The target is a bacteriophage protein: MNVVPITGRRPEEHPKATHLPLCTVLTPELARCLEAVNSATRALRQARIPIEQTSVLDRRLFIREEDSLRLHRHFRKAIRGIRQTTYGMVTVHVVSLLDVDVAWTTPVKEQDQ

The starting nanobody, numbered sequentially along its chain: DVQLQESGGGSVQAGGSLTLSCTASGLNLARAPVGWYRQAPGKERELIATIGPNGTTNYKDSVQGRFIITRDNTGDNTKSTVTLQMNRLKPEDTAVYYCNTFDPLRRQQTWGQGTRVTVSS

Predicted complex (target, then binder):
């Protein structure tokens, strides 16, 4: 009845349970996210584009607004899924490339307030 | 969680100046987009000044040239402060002033509680 720390209670799915420590197991999905993020990060750094923030689970890398032109220049043929969403005073721009999303923000212009 | 706190509001005579400050906990404002809004009695909240992650500023026409938004990054990422220097204040600047920031990871805005500014004629 009591929920205890996750020790010793995990292996229950199959008759011949294979038990691995929970903290050391990467799911295949998480491993693919890490690989994609790491690969895209290397490519952006080779293009001299600093990464401001990373969301591994969303496969999303945030860059500075001023680097967006460099992103477009270096990855023009690989960029897909161009979209934007406005949240109050900022517009978030997102493109898909190298199996991740790359995003940055711009200010909202007063004329479309 | 991210929380914003405004300070520096008060009462001042027309033609005077005030400096508002906005600080955050749970988010480093040094590279965040930050905006100042105000809401006068009976009116909708309006965006009046912004400073982007790269330091680019934008102002509503009604405050352009009188208000100055700046960010002071002291090297302590948890202590960055965004200020609004308000000069040549007019009675129509009377409002509650709010700072606002956008959290790109949560994709949501965060508001402060507001600071009241009263400008007497």
């Amino acid at each position: 009845m009591n929920v205890v720390p996750i020790t010793g209670r995990r292996p229950e799915e199959h008759p011949k349970a294979t038990h691995l420590p929970l903290c050391t197991v990467l799911t295949p999905e998480l491993a693919r996210c890490l690989e994609a993020v790491n690969s895209a990060t290397r490519a952006l750094r080779q293009a001299r584009i600093p990464i401001e923030q990373t969301s591994v689970l969303d496969r999303r890398l945030f860059i500075r607004e001023e680097d967006s032109l460099r992103l477009h220049r270096h990855f023009r043929k690989a960029i897909r899924g161009i979209r934007q969403t406005t949240y109050g005073m900022v517009t978030v721009h997102v493109v898909s490339l190298l199996d991740v999303d790359v995003a940055w923000t711009t200010p909202v212009k007063e004329q479309d307030q | 969680d991210v929380q914003l706190q405004e300070s520096g509001g008060g009462s001042v005579q027309a033609g005077g100046s005030l400096t508002l400050s906005c600080t955050a906990s749970g988010l480093n404002l040094a590279r965040a987009p930050v905006g100042w809004y105000r809401q006068a009695p009976g009116k909708e909240r309006e965006l009046i000044a912004t400073i982007g992650p790269n330091g680019t500023t934008n102002y509503k026409d009604s405050v352009q040239g009188r208000f100055i938004i700046t960010r002071d990054n002291t090297g302590d990422n948890t202590k960055s402060t965004v200020t609004l220097q308000m000069n040549r204040l007019k009675p129509e600047d009377t409002a509650v002033y709010y700072c606002n920031t956008f959290d790109p990871l949560r994709r949501q805005q965060t508001w402060g509680q507001g600071t009241r500014v009263t400008v007497s004629s």

All structures and binding changes here are computed predictions, not laboratory observations.

## Step 1: Val34 and Pro104

The binder receives threonine in place of Val34 in CDR1 and arginine in place of Pro104 in CDR3. Val34 grazes target Met89, and Pro104 rests on target Phe62. Swap these in and predicted binding ends up far stronger, making this the working design.

Arg104 keeps the Phe62 contact and adds a salt bridge to target Glu52 and a hydrogen bond to target Gln53. Thr34 still only grazes Met89, so the gain may lie in the new polar bonds, though the pair does not isolate them.

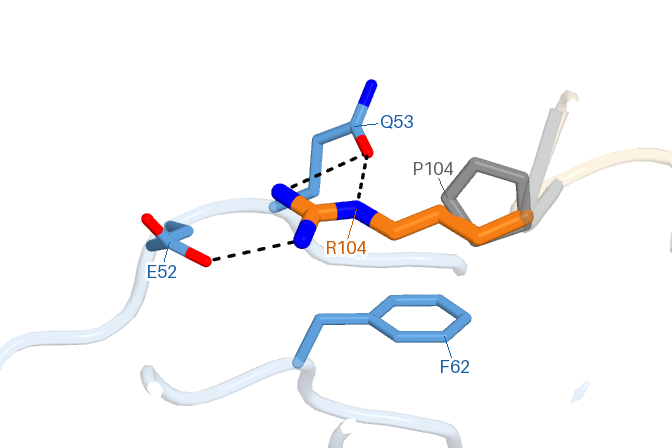
Arginine (orange) in place of Pro104 (gray), with target Glu52, Gln53 and Phe62 (blue). Here and below, any dashes link polar atoms that lie close in one sampled model; some don't hold up in repeat predictions, and the text doesn't count them.

## Step 2: Pro53 and Thr56

CDR2 takes valine in place of Pro53, which brushes target Thr105, and lysine in place of Thr56, which has no lasting contact. Assessed computationally, the variant outperforms the working design and replaces it.

Val53 and Lys56 lightly touch target Glu52 and Glu65, respectively. Elsewhere, binder Asn58 meets target Pro107 and binder Lys60 forms a salt bridge with target Asp112, while binder Arg31 loses its bridge to Glu52. Added positive charge may suit this acidic surface.

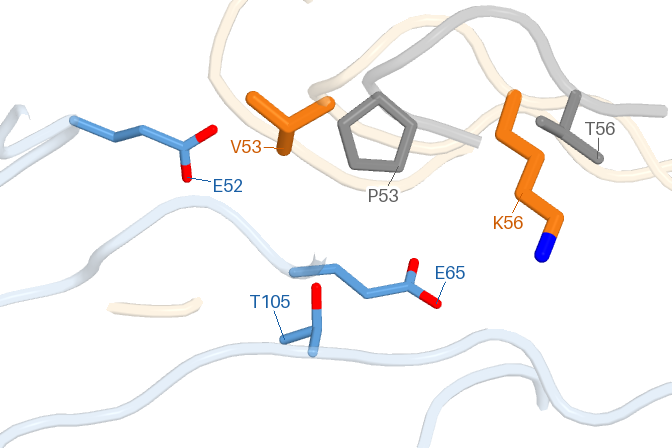
Valine and lysine in place of Pro53 and Thr56, with target Glu52, Glu65 and Thr105.

## Step 3: Arg31 and Gly35

In CDR1, Arg31 lies against target Gln53 and Gly35 skims target Met89. Given lysine in place of Arg31 and aspartate in place of Gly35, the binder is expected to bind far worse.

No reliable complex emerges. A carboxylate may fit poorly beside nonpolar Met89, but either mutation could be responsible.

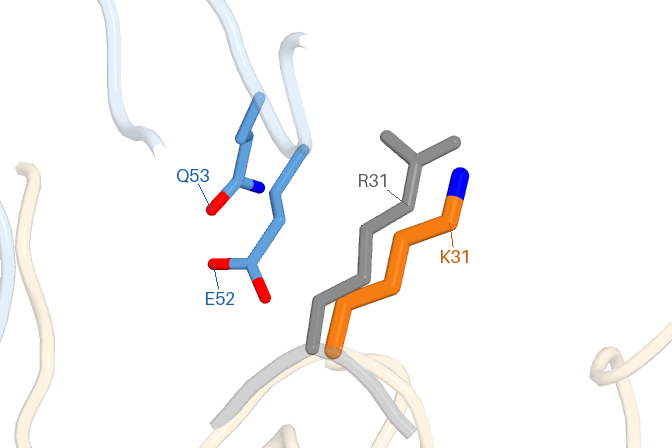
Lysine in place of Arg31, overlaid on the earlier pose, with target Glu52 and Gln53.

## Step 4: Leu105 and Arg107

In CDR3, Leu105 contacts target Gln53 and Ser55, while Arg107 leans on target Tyr87 near the like charge of target Arg60. With glutamate engineered in place of Leu105 and histidine in place of Arg107, the target is predicted to find the binder a looser partner.

Glu105 hydrogen-bonds to Gln53, but His107 hardly reaches the target and binder Lys60 leaves Asp112. Lost packing may outweigh the new bond.

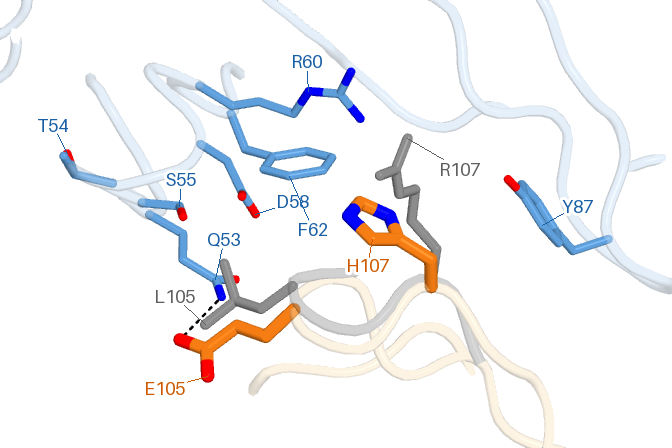
Glutamate and histidine in place of Leu105 and Arg107, with target Gln53, Asp58, Arg60 and Tyr87.

## Step 5: Asn100 and Arg104

In CDR3, Asn100 grazes target Met89, and Arg104 engages target Glu52, Gln53, Phe62 and Thr105. With tyrosine installed in place of Asn100 and leucine in place of Arg104, the modelled binder proves inferior.

Tyr100 hydrogen-bonds to the backbone of target Tyr87 and covers target Gly88 and Met89, but Leu104 retains only Phe62. Losing arginine's polar bonds plausibly costs more than tyrosine adds.

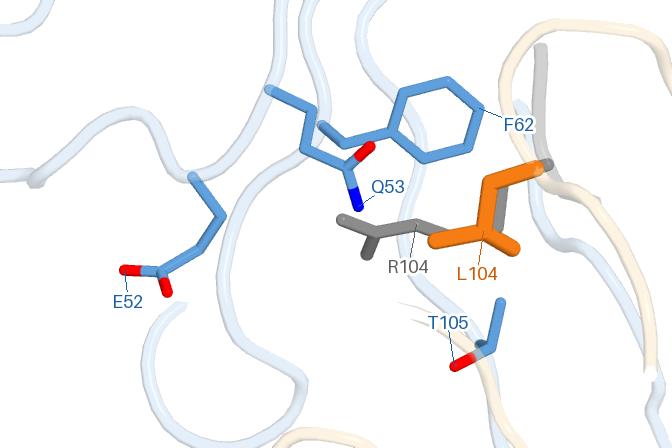
Leucine in place of Arg104, with target Glu52, Gln53, Phe62 and Thr105.

## Step 6: Arg104

The sole mutation is phenylalanine in place of Arg104, the partner of target Glu52 and Gln53. Swap it in and predicted binding ends up far weaker.

The ring sits against target Gln53, Phe62 and Thr105 but forms neither the salt bridge nor the hydrogen bond. Packing alone appears insufficient here.

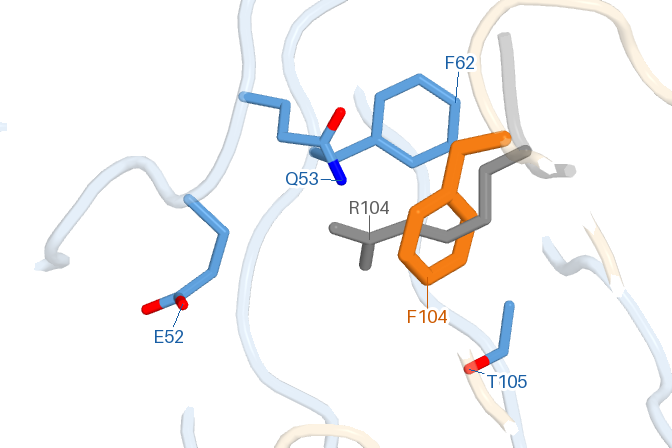
Phenylalanine in place of Arg104, with target Glu52, Gln53, Phe62 and Thr105.

## Step 7: Asn58 and Phe102

The binder takes leucine in place of Asn58, which touches target Pro107 from CDR2, and methionine in place of Phe102, which covers target Tyr87, Val90 and Val92 from CDR3. Assessed computationally, it greatly underperforms the working design.

The binder shifts position: Leu58 meets target Leu57, and Met102 holds no stable contact. A flexible chain may substitute poorly for a flat ring on this hydrophobic patch.

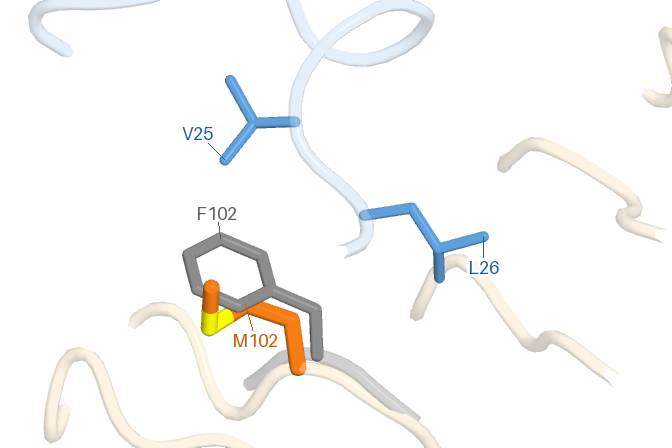
Methionine in place of Phe102, with the earlier binder overlaid on the new pose beside target Val25 and Leu26.

## Step 8: Arg31 and Asn58

Binder Arg31 and Asn58 touch target Gln53 and Pro107, respectively. Given asparagine in place of Arg31 and tryptophan in place of Asn58, the binder is expected to bind about as before, and neither is kept.

Asn31 preserves the Gln53 contact, while Trp58 trades Pro107 for target Glu110, apparently an even exchange.

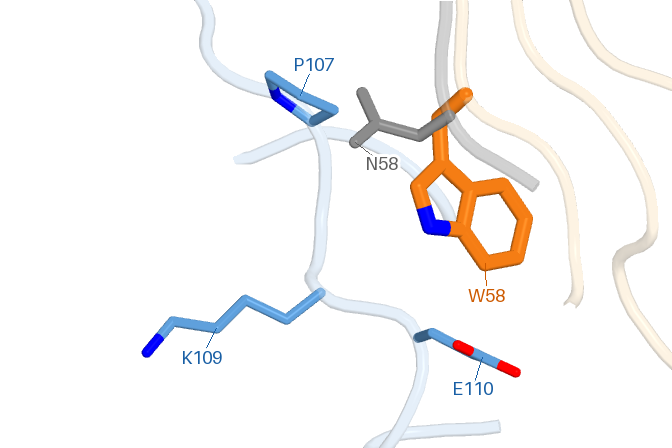
Tryptophan in place of Asn58, with target Pro107, Lys109 and Glu110.

## Step 9: Arg31

Binder Arg31 still rests on target Gln53. If tyrosine is engineered in its place, the target is predicted to find the binder a tighter partner. This becomes the working design.

Tyr31 also rests on Gln53, and binder Lys60 loses target Asp112. A rigid ring may pack more favorably, but the contacts do not explain the gain.

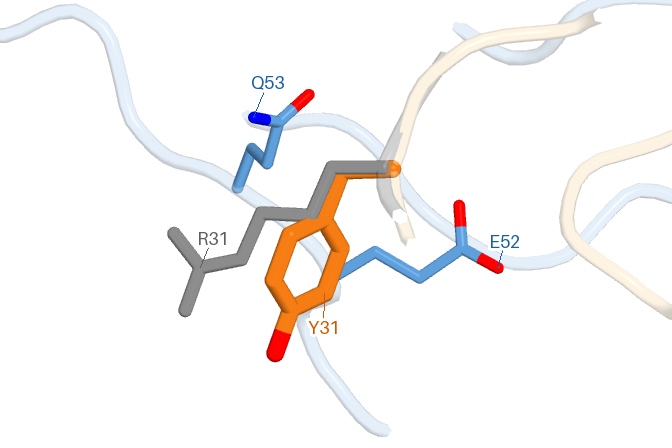
Tyrosine in place of Arg31, with target Glu52 and Gln53.

## Step 10: Asn58 and Phe102

Binder Asn58 meets target Pro107, and Phe102 covers the target's hydrophobic patch. With isoleucine installed in place of Asn58 and methionine in place of Phe102, the modelled binder proves far inferior.

Its placement is uncertain. The methionine shared with step 7 casts suspicion on removing the ring, though both steps also change Asn58.

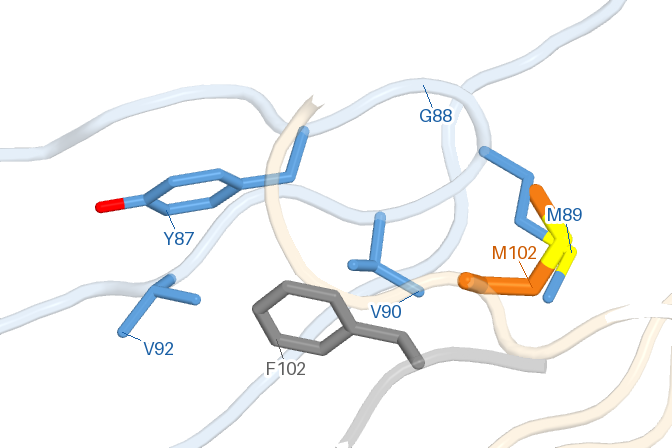
Methionine in place of Phe102, overlaid on the earlier pose, with target Tyr87, Val90 and Val92.

## Step 11: Gly35 and Thr101

Gly35 in CDR1 and Thr101 in CDR3 both skim target Met89. Swap in glutamate in place of Gly35 and asparagine in place of Thr101, and predicted binding ends up far weaker.

No dependable structure results. As in step 3, an acid replaces glycine, suggesting that charge or bulk is unwelcome there.

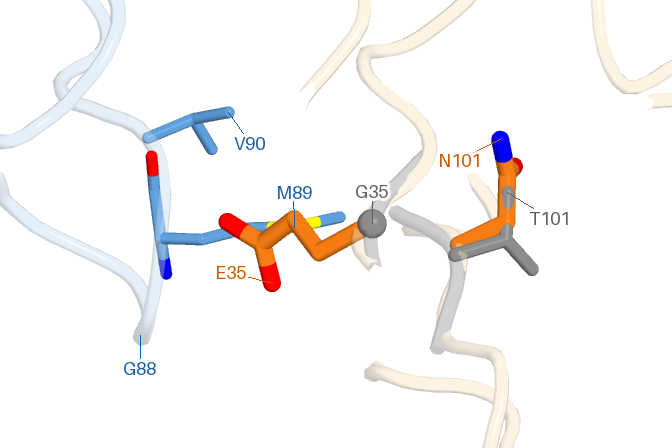
Glutamate and asparagine in place of Gly35 and Thr101, overlaid on the earlier pose, with target Gly88, Met89 and Val90.

## Step 12: Leu105 and Gln109

CDR3 takes histidine in place of Leu105, which contacts target Gln53 and Phe62, and glycine in place of Gln109, which brushes target Tyr87, Gly88 and Met89. Assessed computationally, the binder falls far below the working design.

The complex is too uncertain to interpret. Histidine's polarity or glycine's flexibility could be at fault.

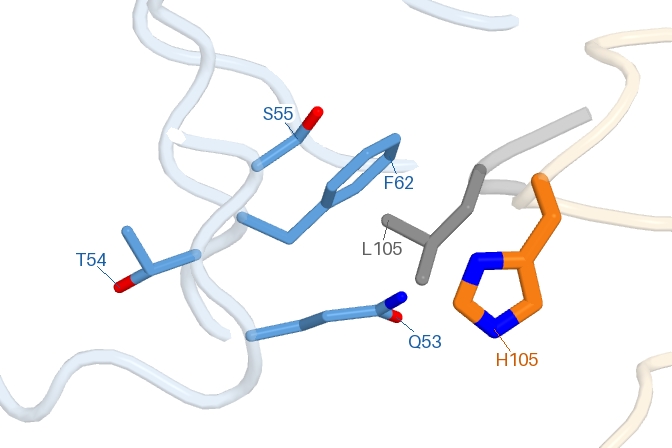
Histidine in place of Leu105, with target Gln53, Thr54, Ser55 and Phe62.

## Step 13: Asn100 and Phe102

Binder Asn100 grazes target Met89, while Phe102 lies on target Tyr87, Val90 and Val92. Given phenylalanine in place of Asn100 and leucine in place of Phe102, the binder is expected to bind far worse.

It finds no convincing placement. Leucine may lack the shape this patch needs, although bulk at position 100 could also interfere.

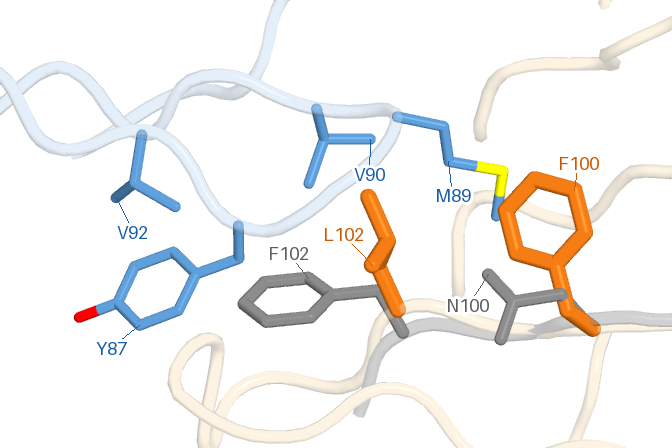
Phenylalanine and leucine in place of Asn100 and Phe102, overlaid on the earlier pose, with target Tyr87, Met89, Val90 and Val92.

## Step 14: Phe102 and Leu105

Binder Phe102 covers the same patch, and Leu105 contacts target Gln53 and Phe62. With tyrosine engineered in place of Phe102 and phenylalanine in place of Leu105, the target is predicted to find an essentially unchanged partner. The working design stays.

Tyr102 preserves the patch contacts, and Phe105 extends to target Thr54 and Ser55, while binder Arg104 and Arg107 lose some packing. Both sites seem to tolerate these rings.

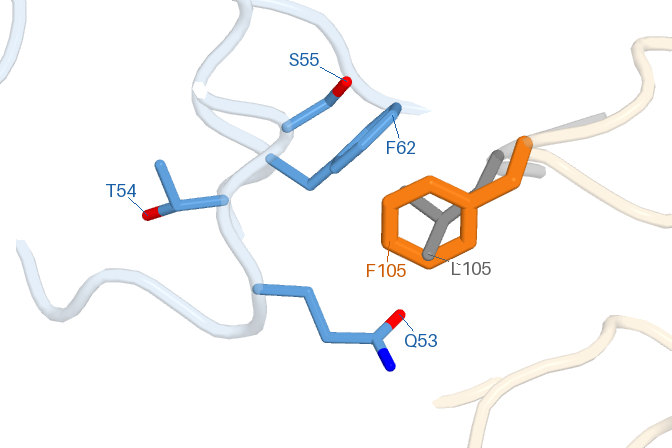
Phenylalanine in place of Leu105, with target Gln53, Thr54, Ser55 and Phe62.

## Step 15: Asn54 and Phe102

Asn54 in CDR2 hydrogen-bonds to target Glu66, and binder Phe102 occupies the hydrophobic patch. With lysine installed in place of Asn54 and valine in place of Phe102, the modelled binder proves far inferior.

No trustworthy arrangement appears. Valine may be too small to span the patch, and losing asparagine's bond may contribute.

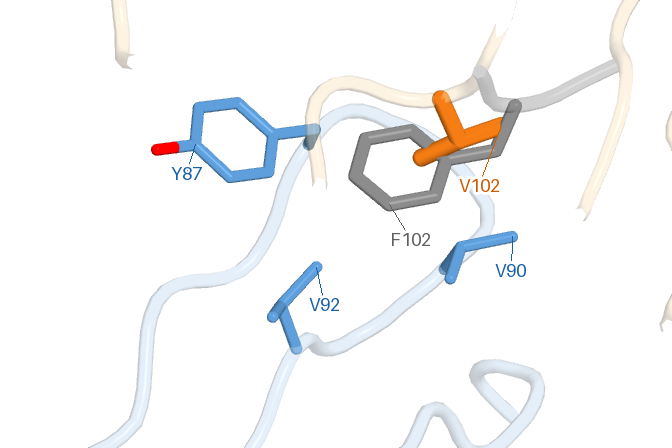
Valine in place of Phe102, with target Tyr87, Val90 and Val92.

## Step 16: Leu105

Binder Leu105 sits against target Gln53 and Phe62. Swap in asparagine in its place and predicted binding ends up far weaker.

Asn105 makes only glancing contacts. Since the two side chains are similar in size, nonpolar packing is probably what matters.

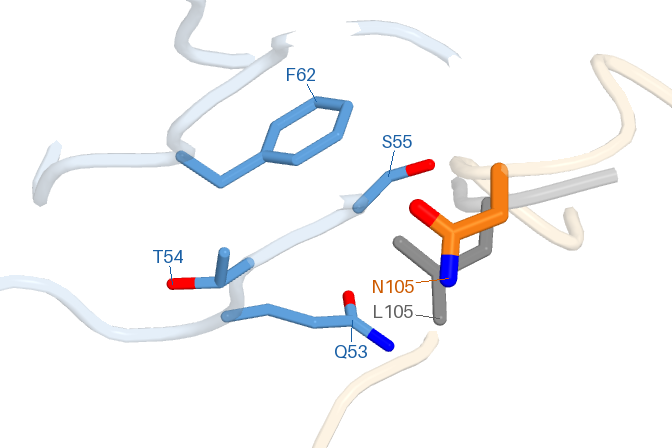
Asparagine in place of Leu105, with target Gln53, Thr54, Ser55 and Phe62.

## Step 17: Gln109

The binder takes leucine in place of Gln109, which brushes target Tyr87, Gly88 and Met89. Assessed computationally, it performs much like the working design and is not kept.

Leu109 settles against Tyr87, but this contact seems to add little.

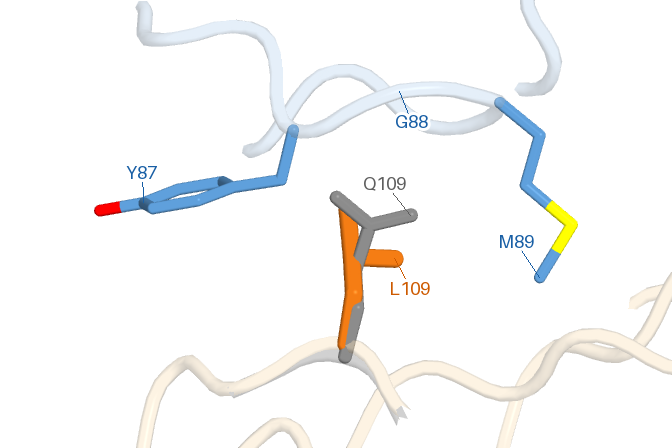
Leucine in place of Gln109, with target Tyr87, Gly88 and Met89.

## Step 18: Arg104

Binder Arg104 bonds to target Glu52 and Gln53 and lies against target Phe62 and Thr105. Given lysine in its place, the binder is expected to bind far worse.

Lys104 keeps all these interactions, so its own contacts do not explain the drop. However, binder Tyr31 loses Gln53 and binder Leu105 loses Phe62. Arginine's broad, flat guanidinium group may support a geometry that lysine cannot.

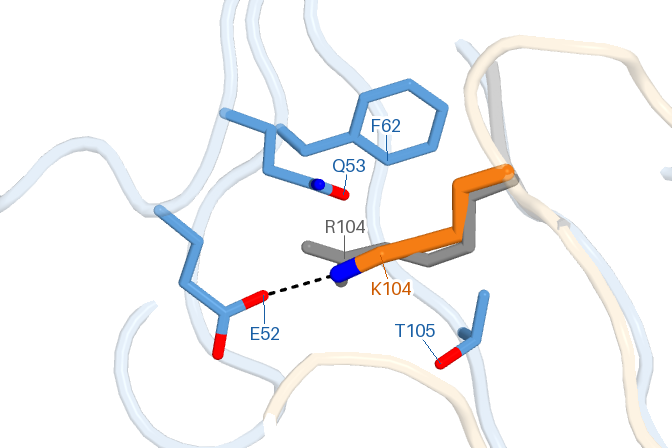
Lysine in place of Arg104, with target Glu52, Gln53, Phe62 and Thr105.

## What the predictions favor

The best design comes from step 9: DVQLQESGGGSVQAGGSLTLSCTASGLNLAYAPTGWYRQAPGKERELIATIGVNGKTNYKDSVQGRFIITRDNTGDNTKSTVTLQMNRLKPEDTAVYYCNTFDRLRRQQTWGQGTRVTVSS

It carries Tyr31, Thr34, Val53, Lys56 and Arg104, and is predicted to bind far better than the starting nanobody, with a confidently modelled interface.

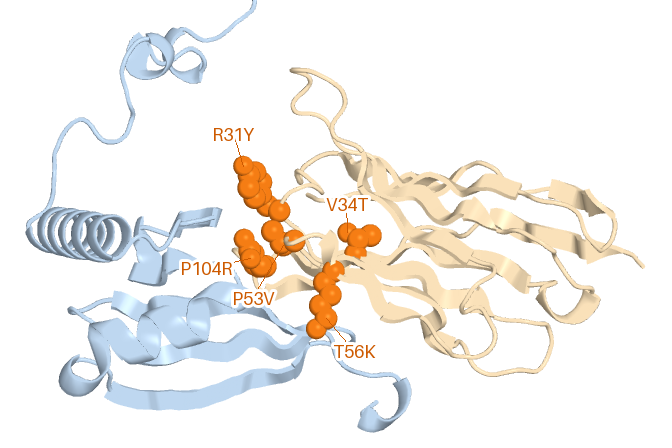
The final complex, with the target pale blue, the binder pale orange and the mutated side chains as orange spheres.

The predictions favor an interface built around CDR3: arginine specifically at 104 for target Glu52 and Gln53, leucine or phenylalanine at 105 for target Gln53 and Phe62, and probably phenylalanine or tyrosine at 102 for target Tyr87, Val90 and Val92. In CDR1, tyrosine is preferred to arginine at 31. Around this core, binder Leu47 and Thr50 rest on target Met89, while binder Asn54, Lys56, Lys60 and Arg107 pair with target Glu66, Glu65, Glu110 and Asp58, respectively.

The predictions argue against replacing Arg104, even with lysine, and against polar residues at 105. On the evidence of paired mutations only, they also disfavor nonaromatic residues at 102 and acids in place of Gly35.